# A nanobody against an XRE family transcriptional regulator

The starting design is a 124-residue nanobody with no reliably predicted position on its target, an XRE family transcriptional regulator. Every structure here is computed, and every statement about binding is inferred from those structures rather than measured.

Target sequence, possibly one domain of the protein: MYPKLITAMREHNITEKDIARVLNIPYTTVRDRTKGKYSFTFEQAMLINKKLFPGYSSEELFEPKE

Starting nanobody: QVQLQESGGGLVQAGGSLRLSCTTSGFISDIPVLSWFRQAPGEEREFVGEIFTVVDKTRYADSVKGRFTISRDNAKNTFYLQMNSLKTEDTAVYYCARLRSGGYYYSESAYDPWGQGTQVTVSS

Backbone model:
């Protein structure tokens, strides 16, 4: 689970569907990552940061809770 | 070396409408987030709204939600702020700004470049 990513998504009204569109992958694949079942790849994290949340560092945005 | 230039400000009566433009010297695709801010005399710059260009999604401050709309025209390298139902408290200098990589949101340093600003004055 990525608590800073979830907070950023809520603040900016960016949904898991929006992330899926940016990454060009299924919504359920994104949900599995935002719920913490699997991790985003480095490339996926970089695209999310660059395309949606350039105002955050990747380290900040993808810091896991656990 | 992206540059931003606002235009379209002016004097308008309360209840009226005005459309601001923000023209970029680069391609809109090089601006993942474009934000509008405003600053009234004696106040700090206040967030108005933003557009996420890749997903074409917008978000607005509560004070303007439902009245202001951000849009864009990629062919003209221009973003727009359509302001409807204007109120005297909307009087301010309006700025567009690009969110830079690695900045903290809403701080002035999180954005580079800023436009020079355009005055909007709403009379009662």
């Amino acid at each position: 689970m990525y608590p800073k990513l979830i907070t950023a998504m809520r603040e900016h009204n960016i949904t898991e569907k929006d992330i899926a569109r940016v990454l060009n992958i299924p919504y359920t694949t994104v949900r599995d990552r935002t719920k913490g079942k699997y991790s985003f790849t480095f490339e996926q994290a970089m695209l999310i940061n660059k395309k949606l949340f350039p105002g955050y560092s990747s380290e900040e945005l993808f810091e896991p809770k656990e | 070396q992206v540059q931003l230039q606002e235009s379209g400000g002016g004097l308008v009566q309360a209840g009226g409408s005005l459309r601001l433009s923000c023209t970029t010297s680069g391609f809109i695709s090089d601006i993942p987030v474009l934000s509008w801010f405003r600053q009234a005399p004696g106040e700090e710059r206040e967030f108005v709204g933003e557009i996420f260009t890749v997903v074409d999604k917008t978000r607005y401050a509560d004070s303007v939600k439902g009245r202001f709309t951000i849009s864009r025209d990629n062919a003209k390298n221009t973003f727009y702020l359509q302001m409807n139902s204007l109120k005297t408290e909307d009087t301010a200098v309006y700025y567009c700004a690009r969110l830079r990589s690695g900045g903290y949101y809403y701080s002035e340093s999180a954005y580079d470049p800023w436009g020079q600003g355009t005055q909007v004055t709403v009379s009662s």

Numbering runs sequentially along each chain, not by an antibody scheme. Substitutions are always in the nanobody, whose binding loops are CDR1, CDR2 and CDR3. Each trial is made on, and compared with, the working design, meaning the best one so far.

## The nanobody's binding loops

Trial 1. What do Ser101Gly and Tyr104Gly do in CDR3?

Prediction: The variant comes out about level, so the starting design stays. Removing a small hydroxyl side chain and an aromatic ring should loosen the loop, but the nanobody's placement remains uncertain.

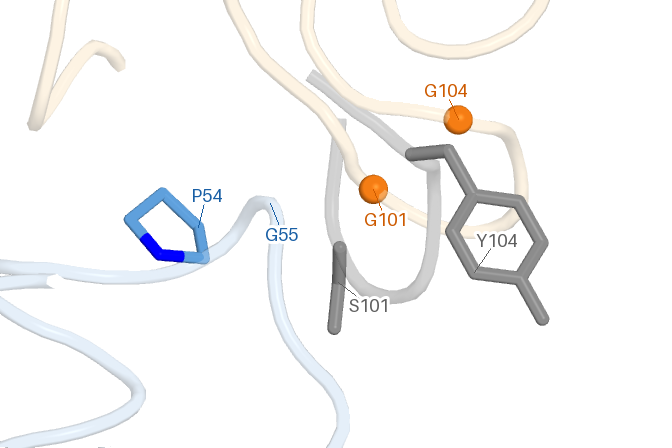
Ser101Gly and Tyr104Gly with target Pro54 and Gly55, showing old side chains in gray, new ones in orange and target residues in blue. The close-ups each come from a single predicted structure, whose polar contacts are dashed; a bond that most other predictions lack is treated as absent in the text.

Trial 2. How do Val54Trp in CDR2 and Arg100Ile in CDR3 fare?

Prediction: Expected affinity is essentially unchanged, and neither is kept. Both add hydrophobic surface, and one removes a positive charge, without producing a definite interface.

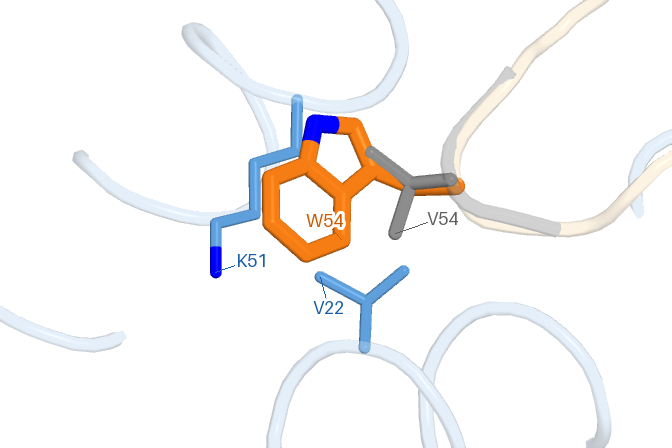
Val54Trp with target Val22 and Lys51.

Trial 3. What about Lys57Arg in CDR2, with Arg100Gly and Tyr106Arg in CDR3?

Prediction: This variant comes out behind and is dropped. It redistributes positive charge and loses a ring, but neither design is placed reliably enough for contacts to explain the result.

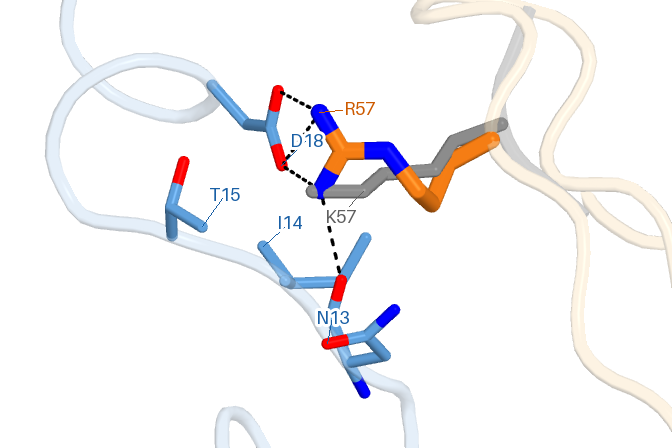
Lys57Arg with target Asn13, Ile14, Thr15 and Asp18.

Trial 4. What follows from Gly102Leu, Tyr105Ser and Tyr106Thr?

Prediction: A weaker binder is expected, so the working design stands. CDR3 gives up a flexible glycine and two aromatic rings. Any of these losses could matter, and there are no dependable contacts to tell them apart.

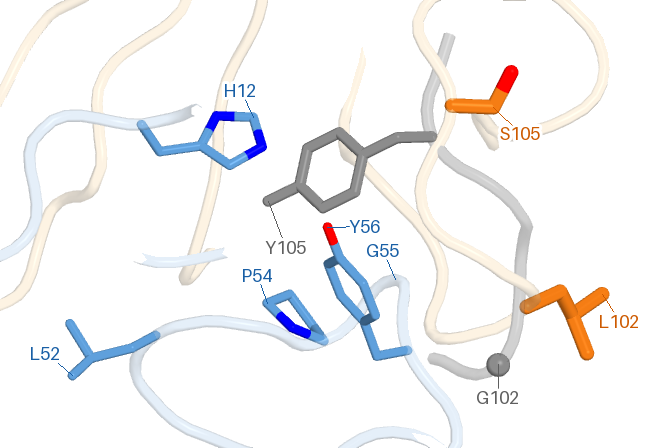
Tyr105Ser and Gly102Leu with target His12, Pro54, Gly55 and Tyr56.

Trial 5. How does CDR2 respond to Glu50Thr and Val55Trp?

Prediction: The pair is expected to reduce affinity and is discarded. An acid disappears and a bulky ring arrives, but with the binding position unresolved, the cause is unclear.

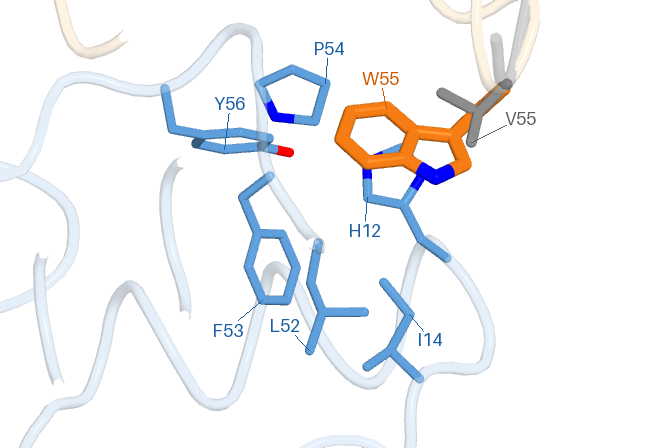
Val55Trp with target His12, Ile14 and Leu52, the old binder laid onto the new pose.

Trial 6. What happens with Val33Tyr in CDR1 and Phe52Tyr in CDR2?

Prediction: The variant falls behind the starting design, which is retained. Both positions gain a hydroxyl, and position 33 grows considerably. No trustworthy interface emerges to explain the loss.

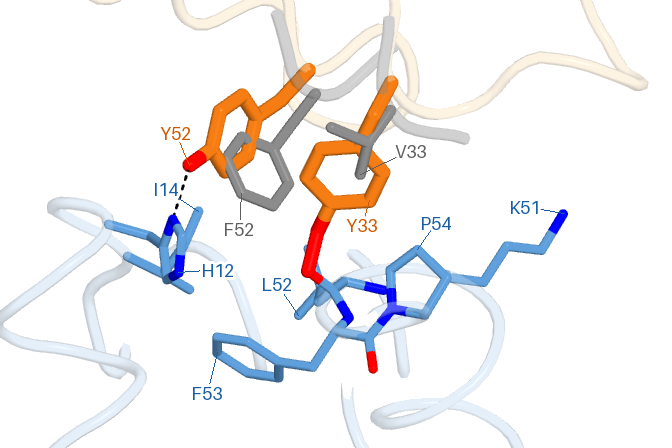
Phe52Tyr and Val33Tyr with target His12, Ile14, Leu52 and Pro54.

## CDR2, its neighbouring loops and the target's helices

Trial 7. What do Val55Leu, Arg100Gln, Ser101Glu and Tyr104Lys do together?

Prediction: They are expected to enhance affinity, and all four enter the working design. The nanobody now takes a definite position, with its Leu55 nestled against the target's helical residues Asp18, Arg21, Val22 and Leu52. In CDR3, Gln100 grazes target Pro54, Glu101 grazes target Gly55, and Lys104 has no lasting partner. Leucine's longer reach plausibly suits this patch of hydrophobic side chains and the carbon stems of charged ones, but no substitution can be credited alone.

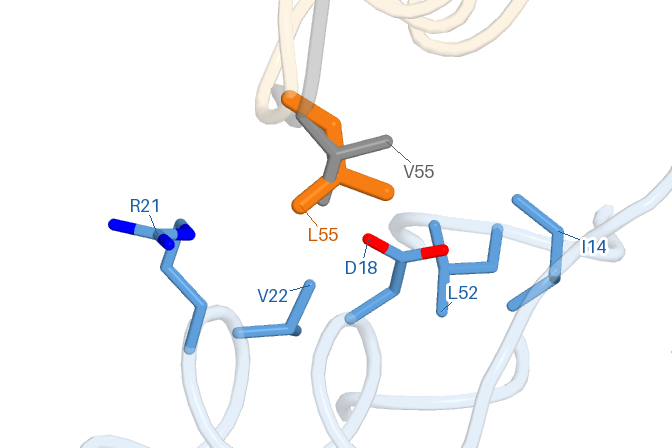
Val55Leu with target Asp18, Arg21, Val22 and Leu52.

Trial 8. How do Phe52His and Tyr105Asn fare?

Prediction: The variant is expected to bind more weakly and is set aside. Nanobody Phe52 lies against target His12, Ile14 and Leu52, and nanobody Tyr105 against target His12, Gly55 and Tyr56. With smaller, more polar replacements the placement becomes uncertain, perhaps because less hydrophobic surface is covered.

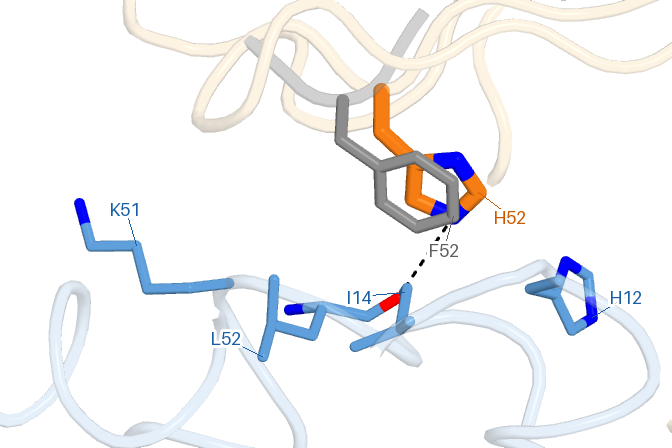
Phe52His with target His12, Ile14 and Leu52.

Trial 9. What comes of Pro32Glu, Glu101Thr and Tyr105Leu?

Prediction: They come out behind and are not kept. In the working design, CDR1's Pro32 rests against target Lys51, while CDR3's Glu101 and Tyr105 meet the target loop at Gly55. Glutamate could in principle pair with that lysine, but no clear interface survives. Losing the rigid proline or the flat tyrosine ring may be responsible.

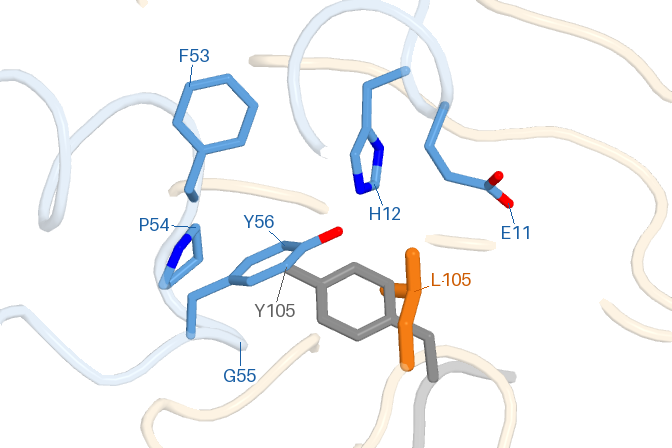
Tyr105Leu with target His12, Gly55 and Tyr56.

Trial 10. What is the effect of Pro32Leu, Lys57Ile and Arg59Pro?

Prediction: Expected affinity drops, leaving the working design unchanged. Nanobody Lys57 forms a salt bridge with target Asp18 and a hydrogen bond to the backbone of target Asn13. Nanobody Arg59 bonds to the backbone of target Glu11. Isoleucine and proline side chains can make none of these bonds, which may explain the loss of a defined position, though the proline beside target Lys51 is gone too.

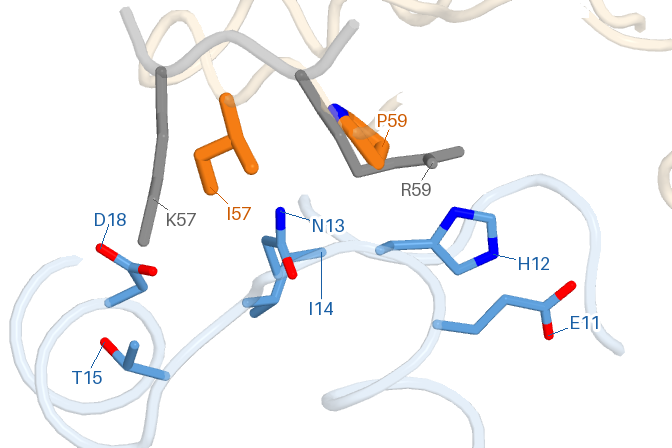
Lys57Ile and Arg59Pro with target Glu11, His12, Asn13 and Asp18.

Trial 11. What if CDR2 takes Thr53Val and Leu55Val?

Prediction: This variant trails the working design and is dropped. Its placement is unreliable. Valine shortens the side chain that reaches target Val22, while nanobody Thr53 has no persistent target contact, so any cost of losing its hydroxyl may be indirect.

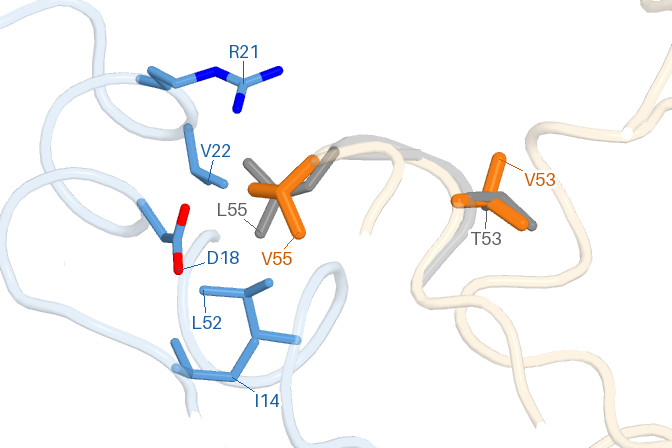
Leu55Val and Thr53Val with target Asp18, Arg21, Val22 and Leu52.

Trial 12. How do Val54Tyr, Leu55Gln and Leu99Gln compare?

Prediction: A far weaker binder is expected, and none is carried forward. Nanobody Val54 only brushes the target, but the two leucines sit against it, Leu55 on the helices and Leu99 on target Pro54 and Gly55. Making both polar is a plausible reason that the variant has no settled position.

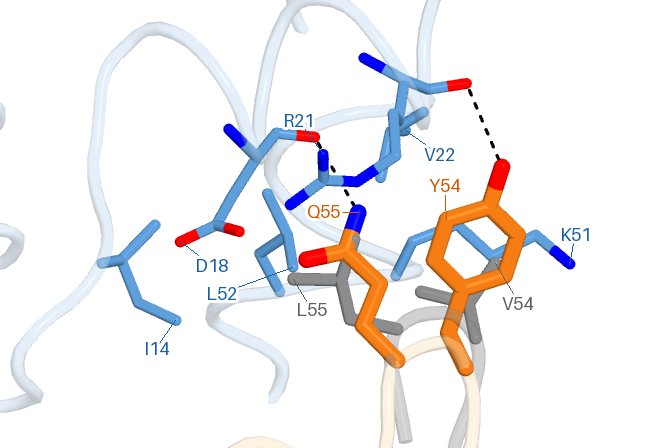
Leu55Gln and Val54Tyr with target Arg21, Val22, Lys51 and Leu52.

Trial 13. What about Leu55Val with Leu99Val?

Prediction: The two designs are roughly even, so the leucines stay. Nanobody Val55 still meets target Asp18 and Leu52 and makes a backbone hydrogen bond to target Arg21, but loses target Val22. Nanobody Val99 keeps target Pro54 and loses Gly55. New contacts may compensate: nanobody Pro32 reaches target Pro54, and nanobody Val54 settles against target Lys51. Valine is thus tolerable at 55 in this combination, hinting that Thr53Val contributes to the loss in trial 11.

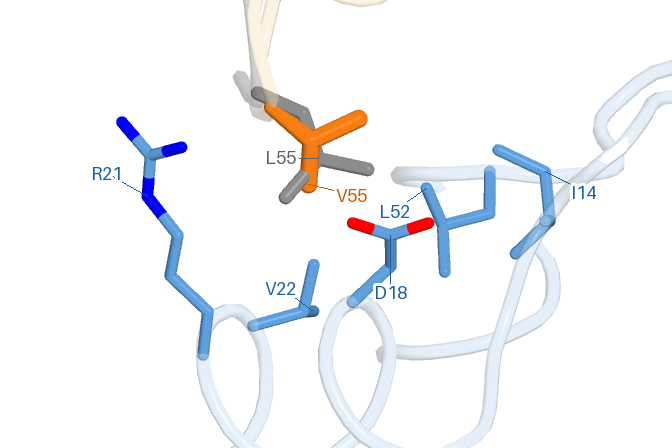
Leu55Val with target Asp18, Arg21, Val22 and Leu52.

Trial 14. What do Phe52Tyr, Leu55Asn and Tyr105Trp bring?

Prediction: They are expected to reduce affinity and are discarded. Both nanobody rings beside target His12 grow, the leucine against the helices turns polar, and the interface is no longer well defined. Crowding or lost hydrophobic contact could each account for this.

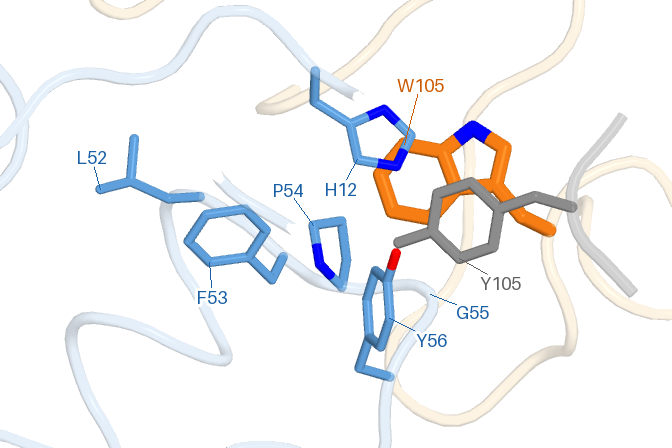
Tyr105Trp with target His12, Pro54, Gly55 and Tyr56.

## The target's Pro54 to Ser57 loop and its surroundings

Trial 15. What follows from Val54Tyr, Leu99Val and Gly102His?

Prediction: The variant comes out ahead and becomes the working design. Nanobody Tyr54 lies against target Lys51, which valine only skims, and nanobody Val99 retains target Pro54. Nanobody His102 contacts target Ser57, replacing glycine's backbone hydrogen bond with target Gly55. Elsewhere, nanobody Pro32 gains target Pro54, while nanobody Tyr105 loses target Gly55 and Tyr56. A ring along lysine's carbon chain may help, although the same tyrosine does not rescue trial 12, and the gain belongs to the set.

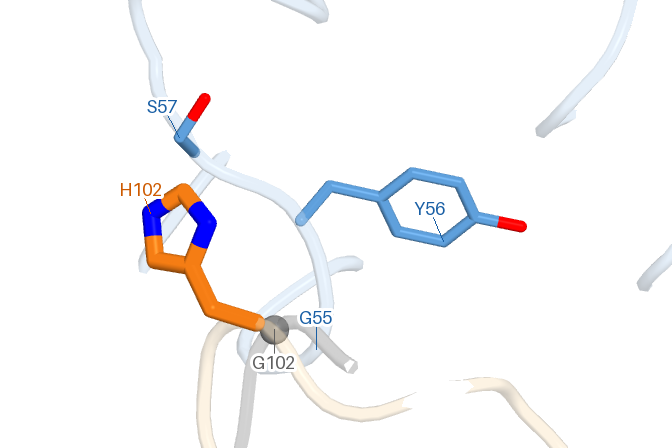
Gly102His with target Gly55, Tyr56 and Ser57.

Trial 16. How do Leu55Asp, Lys57Ser, Val99Lys and His102Val fare?

Prediction: They finish far behind and are rejected. The variant cannot be placed reliably. In the existing arrangement, it would put an acid near target Asp18, remove the salt bridge to that residue, bring a charge against target Pro54 and replace the histidine at target Ser57. Poorly matched charge is a likely contributor.

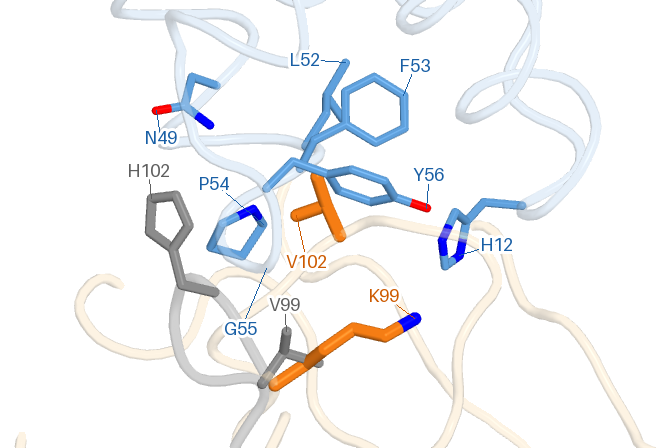
His102Val and Val99Lys with target Pro54, Gly55 and Tyr56, the variant laid onto the earlier design's pose.

Trial 17. What happens with Phe52Met, Lys57Glu, Arg59Lys and Glu101Asp?

Prediction: Expected affinity falls sharply, so the working design stands. Reversing the charge at nanobody position 57 could turn attraction to target Asp18 into repulsion. However, nanobody Phe52 and Arg59 both touch target His12, and nanobody Glu101 shares a backbone hydrogen bond with target Pro54. With all four changed and the placement uncertain, the cause is not isolated.

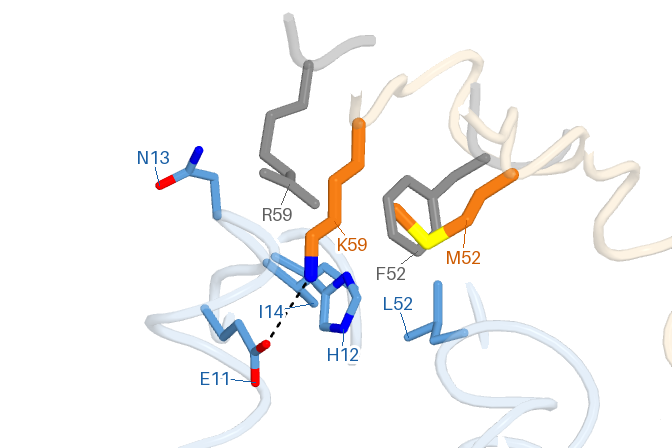
Phe52Met and Arg59Lys with target His12, Ile14 and Leu52.

Trial 18. What is the effect of Tyr54Asp and Val99Leu?

Prediction: The result is expected to be a weaker binder and is not kept. Nanobody Asp54 stays against target Lys51 and adds a salt bridge, while nanobody Leu99 still meets target Pro54. Nanobody Tyr105 regains target Gly55 and Tyr56, but nanobody Pro32 loses target Pro54, and nanobody Tyr106 loses its hydrogen bond to target Glu11. The new charge pair apparently fails to offset the losses, perhaps because charged groups must shed water to meet.

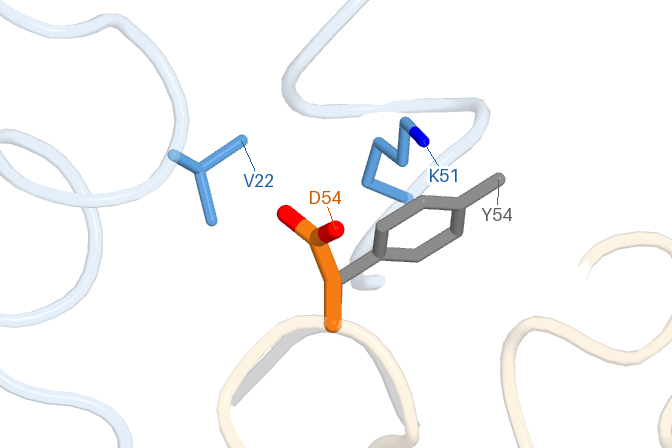
Tyr54Asp with target Val22 and Lys51.

Trial 19. What do His102Gly and Tyr105His do in CDR3?

Prediction: The variant comes out far ahead, and both are adopted. Nanobody position 102 trades its contact with target Ser57 for a backbone-to-backbone hydrogen bond with target Pro54. The backbones of nanobody Gly103, Lys104 and His105 bond to that of target Gly55. Where the tyrosine leans on target His12, the histidine lies against target Gly55 and Tyr56 and hydrogen bonds to the latter. Nanobody Tyr106 loses its bond to target Glu11. Glycine's flexibility and the smaller ring may together let the two backbones fit closely.

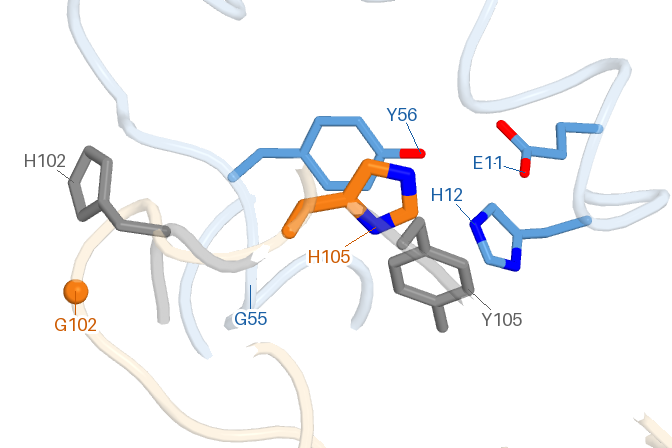
Tyr105His and His102Gly with target Glu11, His12, Gly55 and Tyr56, the old binder laid onto the new pose.

## The whole interface

The best design overall is that of trial 19, which has a well-defined modelled interface and is expected to be a far stronger binder than the start. It carries Val54Tyr, Val55Leu, Leu99Val, Arg100Gln, Ser101Glu, Tyr104Lys and Tyr105His.

Final nanobody: QVQLQESGGGLVQAGGSLRLSCTTSGFISDIPVLSWFRQAPGEEREFVGEIFTYLDKTRYADSVKGRFTISRDNAKNTFYLQMNSLKTEDTAVYYCARVQEGGKHYSESAYDPWGQGTQVTVSS

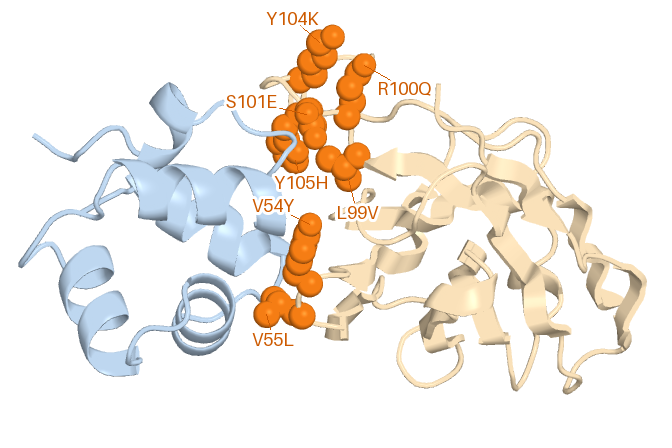
The final complex, with the target in pale blue, the binder in pale orange and side chains that differ from the start as orange spheres.

On and between the target's helices, the predictions favor hydrophobic contact bordered by polar bonds. Nanobody Phe52 covers target His12, Ile14 and Leu52, an aliphatic residue at 55 sits alongside, and nanobody Tyr54 meets target Lys51. Nanobody Lys57 supplies a positive charge for target Asp18, while nanobody Glu50 and Arg59 engage target His12.

At the target's loop, they favor compact nonpolar side chains (nanobody Pro32, Val33 and Val99) around target Pro54. They also favor glycine at 102 paired with histidine at 105, in a CDR3 that bonds backbone to backbone and sets its Tyr106 against target Tyr56.

Although every trial combines substitutions, the predictions argue against polar or charged residues at nanobody positions 55 and 99, and against replacing Phe52, Lys57 or Tyr106. They also caution against accepting a new salt bridge at the expense of the surrounding fit.